The target was a rhodanese-like domain-containing protein from a Saprospiraceae bacterium, and the binder was a nanobody of 125 residues.

Target sequence: MDSTCVIPRWQLLKQDLINLDADAFLQAVEQHKNAVLLDVRTKQEFDSGSLPGAKHLNYFSYSFLDELEQLDRSRTYFLFCRTGRRSVRAGILMKNWGFQKLVHLDGGLTALPKSLADL

Starting nanobody: QVQLVESGGGVVQPGRSLRLSCAASGSTDDIESMGWYRQAPGKQRELVASIPLDDGGKNYADSVKGRFTISRDNSKNTMYLQMNSLKPEDTAVYYCYAPVFDDEDIYDVQRYSYWGQGTQVTVSS

Folding the sequences together gives this model.
Amino acid sequence: MDSTCVIPRWQLLKQDLINLDADAFLQAVEQHKNAVLLDVRTKQEFDSGSLPGAKHLNYFSYSFLDELEQLDRSRTYFLFCRTGRRSVRAGILMKNWGFQKLVHLDGGLTALPKSLADL
Amino acid sequence: QVQLVESGGGVVQPGRSLRLSCAASGSTDDIESMGWYRQAPGKQRELVASIPLDDGGKNYADSVKGRFTISRDNSKNTMYLQMNSLKPEDTAVYYCYAPVFDDEDIYDVQRYSYWGQGTQVTVSS
């Protein structure tokens, strides 16, 4: 049934992550003192505004994988980008590298309440 | 599987312009972004400009904003960097870069980095 049952690969990849909607994601971030809030958007996007306390790691950067190698794999990571596509890909790469506590913002920053939508 | 070929480098006087091109060939459907990096002797490689293929928008280093413009022609798999108002500090080897996300096997995804050979830009009187 390949022609009628094809699931886009990014949706298959997303299923391997823990995905939270905006309200649940923000609540979980507040409850995890040791967590890293990781913005994987471009530098220009990050400089225009991000979630408070977010660390920046540009997914498209040539050094992205080297920077991931330097992260503490035992910590909890809350991942996001603008729509979720880059952060799903980043999350799967991190999972394959042994990061076990990954939480993804489903829909990215565009899913946030309007008071935060300018990020 | 991806080959990147730069062209358009050269020697120019301060204040002049150059246009760099990067032609991508091979398995180009998996390219996520294209960009230009530069490296001057004794310095670290730095991002000049990038253009994501789907998501994120153009990105420029502060030192080139307003002077350089990145653009792309999907029909030719070619990326361009228009460099106006060139300064001596723009002197460097410019490299085309393209990250590829390979999810052909969703249980063994990989991310590869492809680079061109570099093209020299020299700005001097």
């Amino acid at each position: 049934m390949d022609s009628t049952c094809v699931i886009p690969r990014w949706q298959l990849l997303k299923q391997d992550l823990i995905n939270l909607d905006a309200d649940a994601f923000l609540q979980a971030v507040e409850q995890h003192k040791n967590a890293v809030l990781l913005d994987v958007r471009t530098k220009q996007e990050f400089d225009s505004g991000s979630l408070p306390g977010a660390k920046h790691l540009n997914y498209f950067s040539y050094s992205f994988l080297d920077e991931l190698e330097q992260l503490d794999r035992s910590r909890t990571y809350f991942l996001f980008c603008r729509t979720g596509r880059r952060s799903v890909r980043a999350g799967i790469l991190m999972k394959n590298w042994g990061f076990q506590k990954l939480v993804h913002l489903d829909g990215g920053l565009t899913a946030l309440p309007k008071s935060l939508a300018d990020l | 599987q991806v080959q990147l070929v730069e062209s358009g480098g050269g020697v120019v006087q301060p204040g002049r312009s150059l246009r760099l091109s990067c032609a991508a060939s091979g398995s180009t459907d998996d390219i996520e972004s294209m960009g230009w990096y530069r490296q001057a002797p004794g310095k670290q490689r730095e991002l000049v400009a990038s253009i994501p293929l789907d998501d994120g928008g153009k990105n420029y280093a502060d030192s080139v904003k307003g002077r350089f413009t990145i653009s792309r022609d999907n029909s030719k798999n070619t990326m361009y960097l228009q460099m106006n108002s060139l300064k001596p500090e723009d002197t460097a080897v410019y490299y085309c870069y393209a990250p590829v996300f390979d999810d052909e096997d969703i249980y063994d995804v990989q991310r590869y980095s492809y680079w061109g050979q570099g093209t020299q830009v020299t700005v001097s009187s």

The site on the target combined a loop bearing Tyr59, Phe60 and Tyr62, a hydrophobic surface formed by helical residues such as Leu12, Leu13 and Leu93, and the positive charges of Arg9, Arg82, Arg85, Arg86 and Arg89. Residues are numbered sequentially along each chain, not by an antibody scheme.

Every structure and binding outcome here was computed, and none was measured. In each round, a script made substitutions in the incumbent, the best nanobody so far, and the variant was compared with it.

## Round 1: binder positions 32, 59 and 109

With Glu32→Leu, Asn59→Gln and Val109→His, predicted binding was far weaker. In the starting design, Glu32 of CDR1 formed a hydrogen bond to the target's Tyr59 and a salt bridge to its Arg89, neither of which a leucine side chain can supply. Asn59 of CDR2 bonded to the backbone of target Gln44, and Val109 of CDR3 rested on target Ile92. The variant had no reliable pose, so the loss could not be assigned to one substitution.

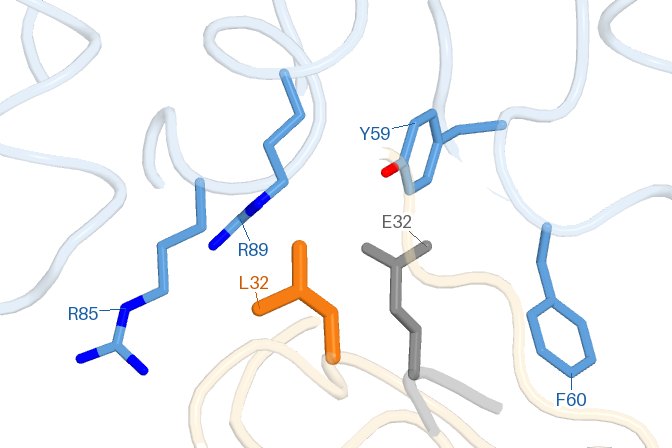
Glu32→Leu is shown with the old side chain in gray, the new one in orange, and target Tyr59, Phe60, Arg85 and Arg89 in blue. Dashes in these pictures mark polar contacts in a single prediction; the text goes by what most predictions agree on, which may be fewer bonds.

## Round 2: binder positions 52, 59 and 106

The calculation strongly disfavored Pro52→Thr, Asn59→Arg and Ile106→Glu. Pro52 of CDR2 had lain against target Phe60, and Ile106 of CDR3 against target Leu12 and Leu13. No trustworthy complex emerged, but a carboxylate facing leucines and an added arginine facing an arginine-rich target were both plausible liabilities.

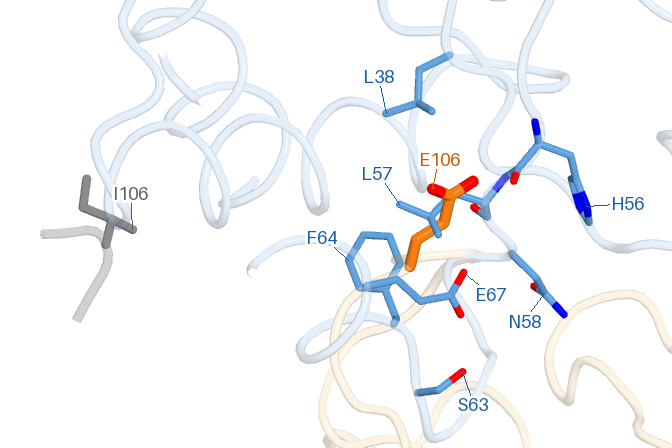
Ile106→Glu is shown with the variant laid onto the earlier pose, along with target residues including Leu38, His56, Leu57 and Phe64.

## Round 3: binder positions 52, 54 and 106

Pro52→Ile, Asp54→Glu and Ile106→Leu gave stronger predicted binding. Ile52 kept the contact with target Phe60, and Glu54 kept the salt bridge to target Arg85. Leu106 still covered the target's Leu12 and Leu13 and now also touched its Arg9.

Nearby, binder Asp55 lost bonds to target Thr83 and Arg86 but escaped the like charge of target Glu45, while the backbone of binder Tyr60 gained a hydrogen bond to target Gln44. The gain probably reflected a better fit with the same kinds of chemistry. All three substitutions passed into the new incumbent.

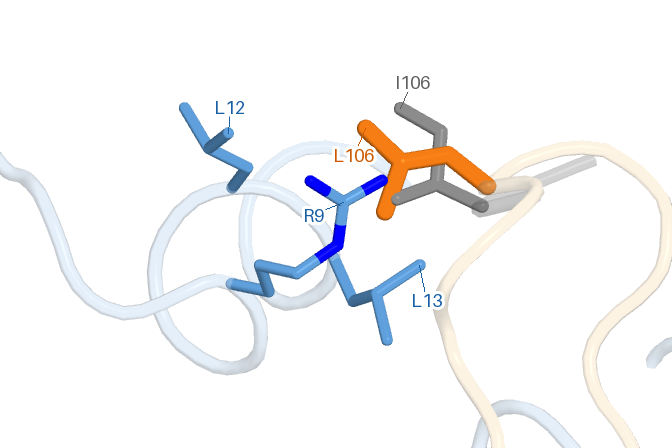
Ile106→Leu is shown with target Arg9, Leu12 and Leu13.

## Round 4: binder positions 32, 110 and 111

Predicted binding fell sharply with Glu32→Arg, Gln110→Leu and Arg111→Lys, and the variant could not be placed with confidence. Gln110 had only grazed target Leu93, whereas Arg111 of CDR3 had bonded to the backbone of target Tyr59 and Ser61. The charge reversal at position 32 was a likely culprit, since it would replace attraction to target Arg89 with repulsion.

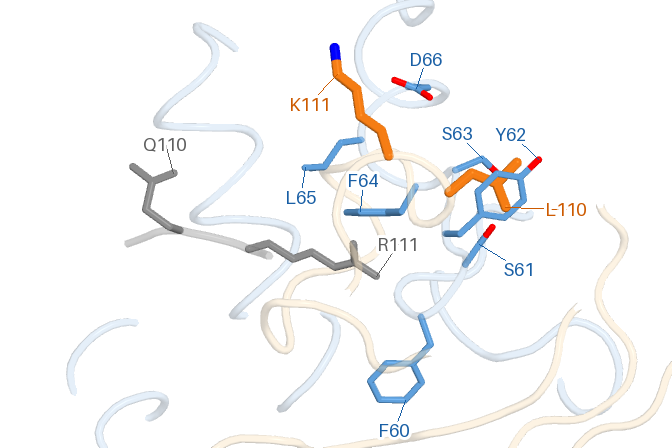
Arg111→Lys and Gln110→Leu are shown with the variant laid onto the earlier pose, along with the target stretch from Phe60 to Asp66.

## Round 5: binder positions 33 and 113

Ser33→Leu and Ser113→Asn were favored by the calculation. Leu33 of CDR1 met target Phe60 as serine had, but offered the ring more nonpolar surface. Ser113 of CDR3 had made no lasting contact, whereas Asn113 lay against target Tyr62 and hydrogen-bonded to its backbone.

Binder Tyr97 also gained bonds to the backbone of target Phe60 and Tyr62, although binder Tyr37 and Asn59 lost their own bonds to the target backbone. A closer grip on the aromatic loop seemed to outweigh those losses, and both substitutions were carried forward.

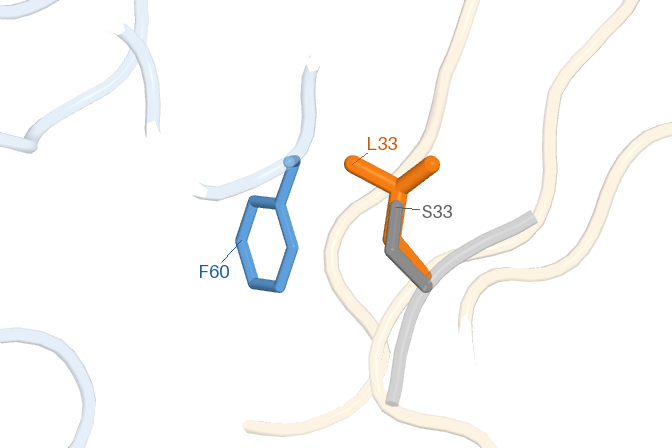
Ser33→Leu is shown with target Phe60.

## Round 6: binder positions 106, 110 and 113

Leu106→Arg, Gln110→Ile and Asn113→Arg made predicted binding much weaker. Arg106 found a salt bridge to target Asp16 but abandoned the target's Arg9, Leu12 and Leu13, and Ile110 merely brushed its Leu93. Arg113 touched target Tyr62 without the backbone bond, and binder Tyr37 and Tyr97 lost their hold on that residue. The new ion pair appeared to be a poor trade for so much close packing.

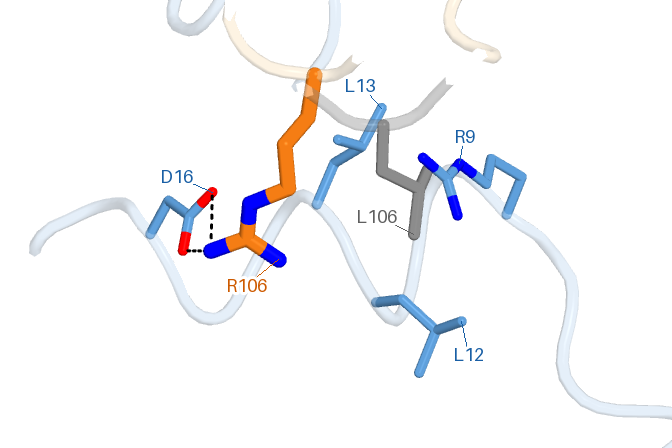
Leu106→Arg is shown with target Arg9, Leu12, Leu13 and Asp16.

## Round 7: binder positions 32, 52 and 97

The combination of Glu32→Leu, Ile52→Val and Tyr97→Asn was heavily disfavored and yielded no dependable pose. Leucine again removed the charge that paired with target Arg89, valine offered target Phe60 less surface, and asparagine lacked the ring and reach with which Tyr97 of CDR3 had engaged target Tyr62. Any of these could have contributed.

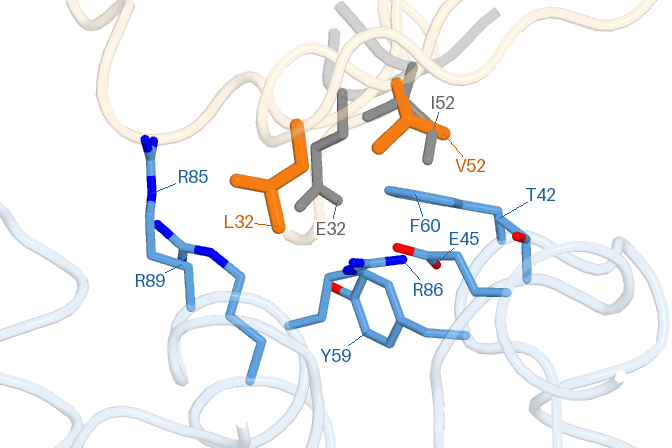
Glu32→Leu and Ile52→Val are shown with target residues including Tyr59, Phe60, Arg85 and Arg89.

## Round 8: binder positions 106 and 113

Predicted binding was weaker with Leu106→Phe and Asn113→Tyr. Phe106 touched the same target residues as leucine. Tyr113 reached the target's Leu65 as well as its Tyr62, but gave up the backbone hydrogen bond. Binder Arg111 lost its contacts with target Ser61 and Leu65, and binder Val109 left target Leu13. The larger rings may have unsettled their CDR3 neighbors.

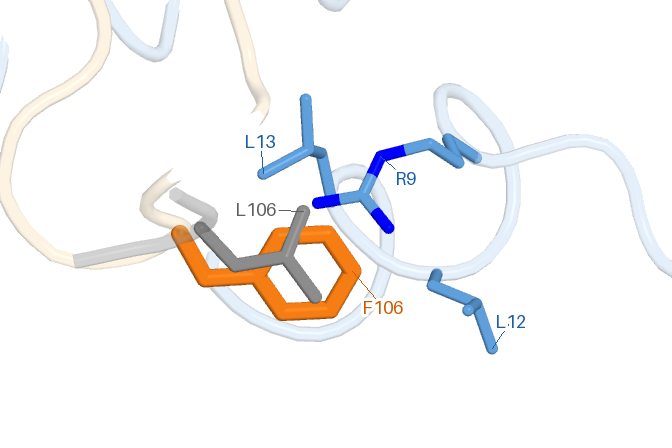
Leu106→Phe is shown with target Arg9, Leu12 and Leu13.

## Round 9: binder positions 32 and 52

The calculation disfavored Glu32→Asp and Ile52→Leu. Leu52 stayed on target Phe60. Asp32 kept the salt bridge to target Arg89 and added one to target Arg85, but lost both the hydrogen bond and the packing with target Tyr59. This suggested that glutamate's length mattered as well as its charge, though the change in shape at position 52 could also have played a part.

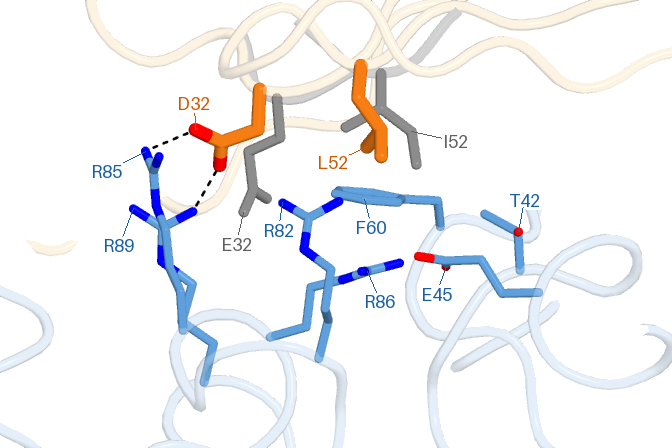
Glu32→Asp and Ile52→Leu are shown with target residues including Phe60, Arg82, Arg85 and Arg89.

## Round 10: binder positions 97 and 101

Tyr97→Phe and Phe101→Gly brought a large drop in predicted binding, with no credible pose. The first removed the hydroxyl that had bonded to the backbone of target Phe60 and Tyr62. The second removed the CDR3 ring that had sat among target Leu13, Arg89 and Leu93, and probably made the loop more flexible. The two effects could not be separated.

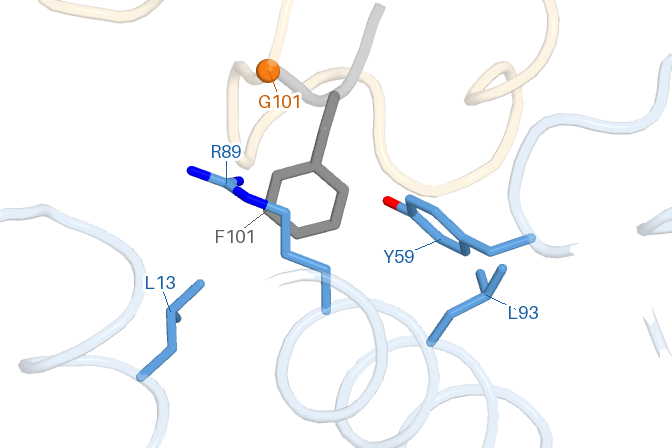
Phe101→Gly is shown with target Leu13, Tyr59, Arg89 and Leu93.

## Round 11: binder positions 59 and 111

Asn59→Thr and Arg111→Lys left predicted binding essentially unchanged. Thr59 touched target Gln44 as asparagine had. Lys111 kept the backbone bond to target Tyr59, lost that to target Ser61, and lay along the target's Tyr59, Phe64 and Leu93. Lysine thus seemed a workable stand-in, which pointed to the other substitutions as the cause of the loss in round 4. The incumbent was retained.

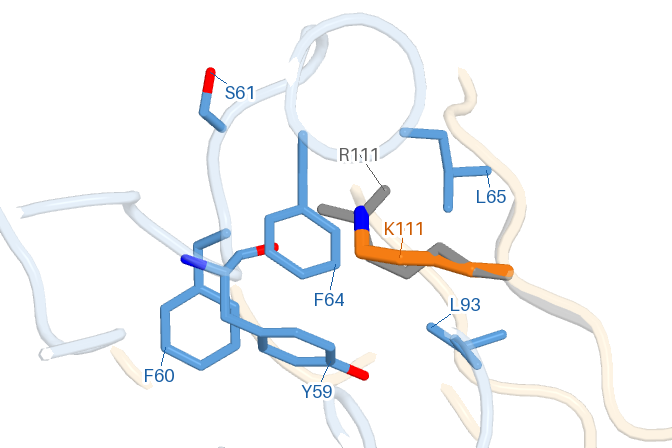
Arg111→Lys is shown with target residues including Tyr59, Ser61, Phe64 and Leu93.

## Round 12: binder positions 101, 104 and 113

Phe101→Trp, Glu104→Trp and Asn113→Ile were strongly disfavored. Trp101 gained a hydrogen bond to target Tyr59 but left target Leu13, and binder Glu32 no longer packed against target Arg89. Trp104 preserved the bond from its own backbone to target Arg9. Ile113 touched target Tyr62 but had no polar group to offer its backbone. That missing bond and the indole's bulk at position 101 were plausible causes.

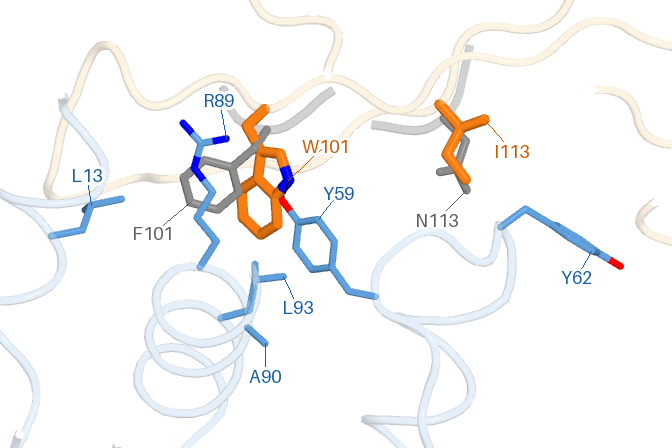
Phe101→Trp and Asn113→Ile are shown with target residues including Leu13, Tyr59, Tyr62, Arg89 and Leu93.

## Round 13: binder positions 30, 100 and 104

With Asp30→Ile, Val100→Ala and Glu104→Arg, predicted binding was stronger, and this variant became the incumbent. Position 30 in CDR1 and position 100 in CDR3 made no persistent target contact before or after. Arg104 only skimmed target Arg9, losing the backbone bond that Glu104 had made.

Binder Asp103 gained a salt bridge to target Arg9, and binder Glu54 packed against target Arg85, but both contacts had also appeared in the disfavored variant of round 8. The contacts therefore did not explain the gain.

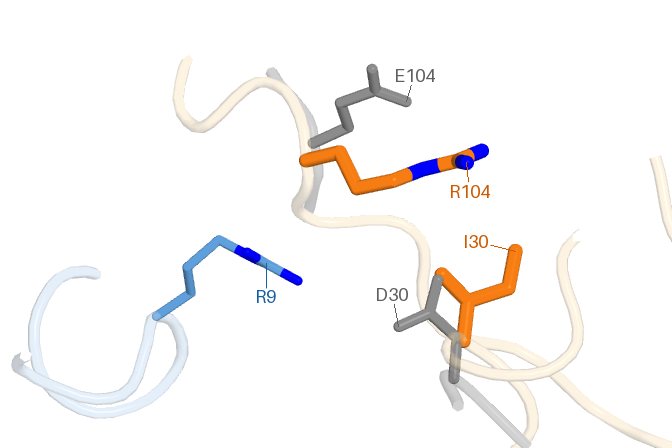
Glu104→Arg and Asp30→Ile are shown with target Arg9.

## Round 14: binder positions 32 and 97

Glu32→Gly and Tyr97→Glu weakened predicted binding greatly. Gly32 kept only a faint contact with target Phe60. Glu97 hydrogen-bonded to target Tyr62, but without tyrosine's packing or its bonds to the target backbone. The nanobody shifted on the surface, breaking the salt bridge from its Glu54 to target Arg85 and taking its Phe101 off target Leu13. The original pair had probably helped fix the binder's orientation.

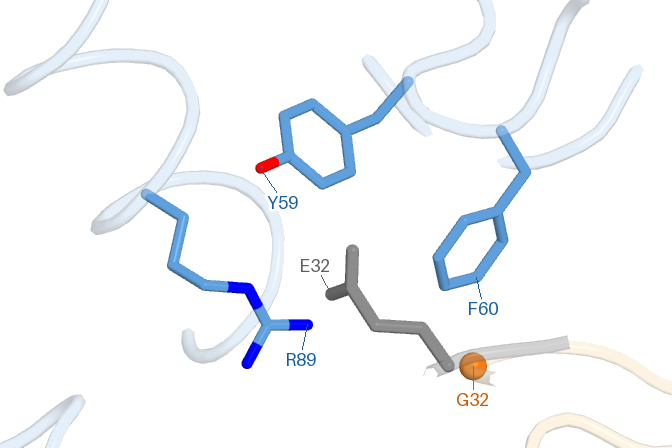
Glu32→Gly is shown with target Tyr59, Phe60 and Arg89.

## Round 15: binder positions 33, 59 and 111

Leu33→Phe, Asn59→His and Arg111→Tyr were disfavored by the calculation. Phe33 remained on target Phe60, and His59 made fuller contact with target Gln44. Tyr111 added packing with target Tyr59 and Phe64 but lost the backbone bond to target Ser61, while binder Glu32 stopped packing against target Tyr59. Lys111 had lacked the Ser61 bond without an overall penalty, so crowding by the new rings was perhaps the better explanation.

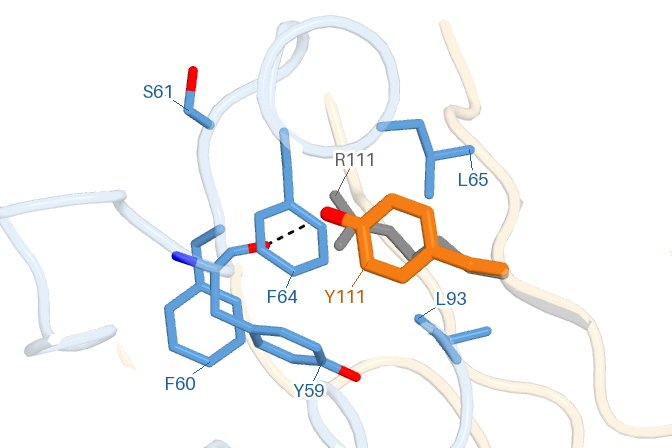
Arg111→Tyr is shown with target residues including Tyr59, Ser61, Phe64, Leu65 and Leu93.

## What the predictions favored

The best design was that of round 13, with a confidently modelled interface and far stronger predicted binding than the start. It carried Asp30→Ile, Ser33→Leu, Pro52→Ile, Asp54→Glu, Val100→Ala, Glu104→Arg, Ile106→Leu and Ser113→Asn.

Final nanobody: QVQLVESGGGVVQPGRSLRLSCAASGSTDIIELMGWYRQAPGKQRELVASIILEDGGKNYADSVKGRFTISRDNSKNTMYLQMNSLKPEDTAVYYCYAPAFDDRDLYDVQRYNYWGQGTQVTVSS

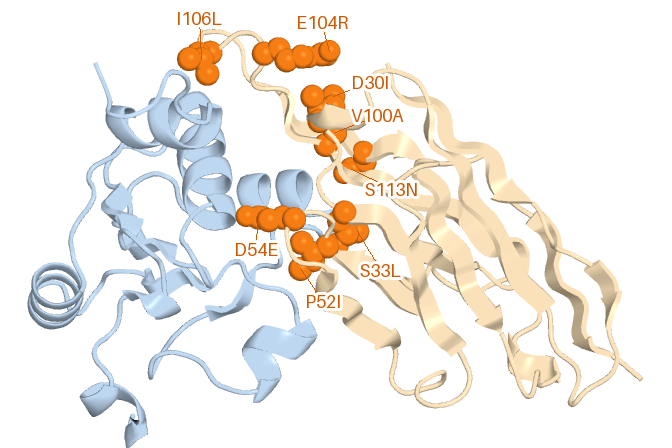
The whole final complex is shown with the target in pale blue, the binder in pale orange, and side chains that differ from the start as orange spheres.

Because substitutions always came in groups, the preferences at single positions remained inferences. At the target's aromatic loop, the predictions favored aliphatic binder residues, Leu33 and Ile52, against Phe60. They also favored polar groups that reached the loop's backbone, supplied by binder Tyr97, Asn113 and Arg111, with lysine tolerated at 111. The binder's framework residues Tyr37 and Trp115 added packing against target Tyr62.

On the target's helices, the preferred hydrophobic cover came from binder Phe101 and Leu106, supported by Val109. The target's arginines were best met by acids: binder Glu54 at Arg85, Asp55 at Arg82, Asp103 at Arg9, and Glu32 at Arg89, where the glutamate also reached target Tyr59.

The calculation disfavored every variant that replaced binder Glu32, Tyr97, Phe101 or Asn113. Other changes to avoid were a charge at binder position 106 and larger rings at 33, 101, 106, 111 or 113, even where they added contacts.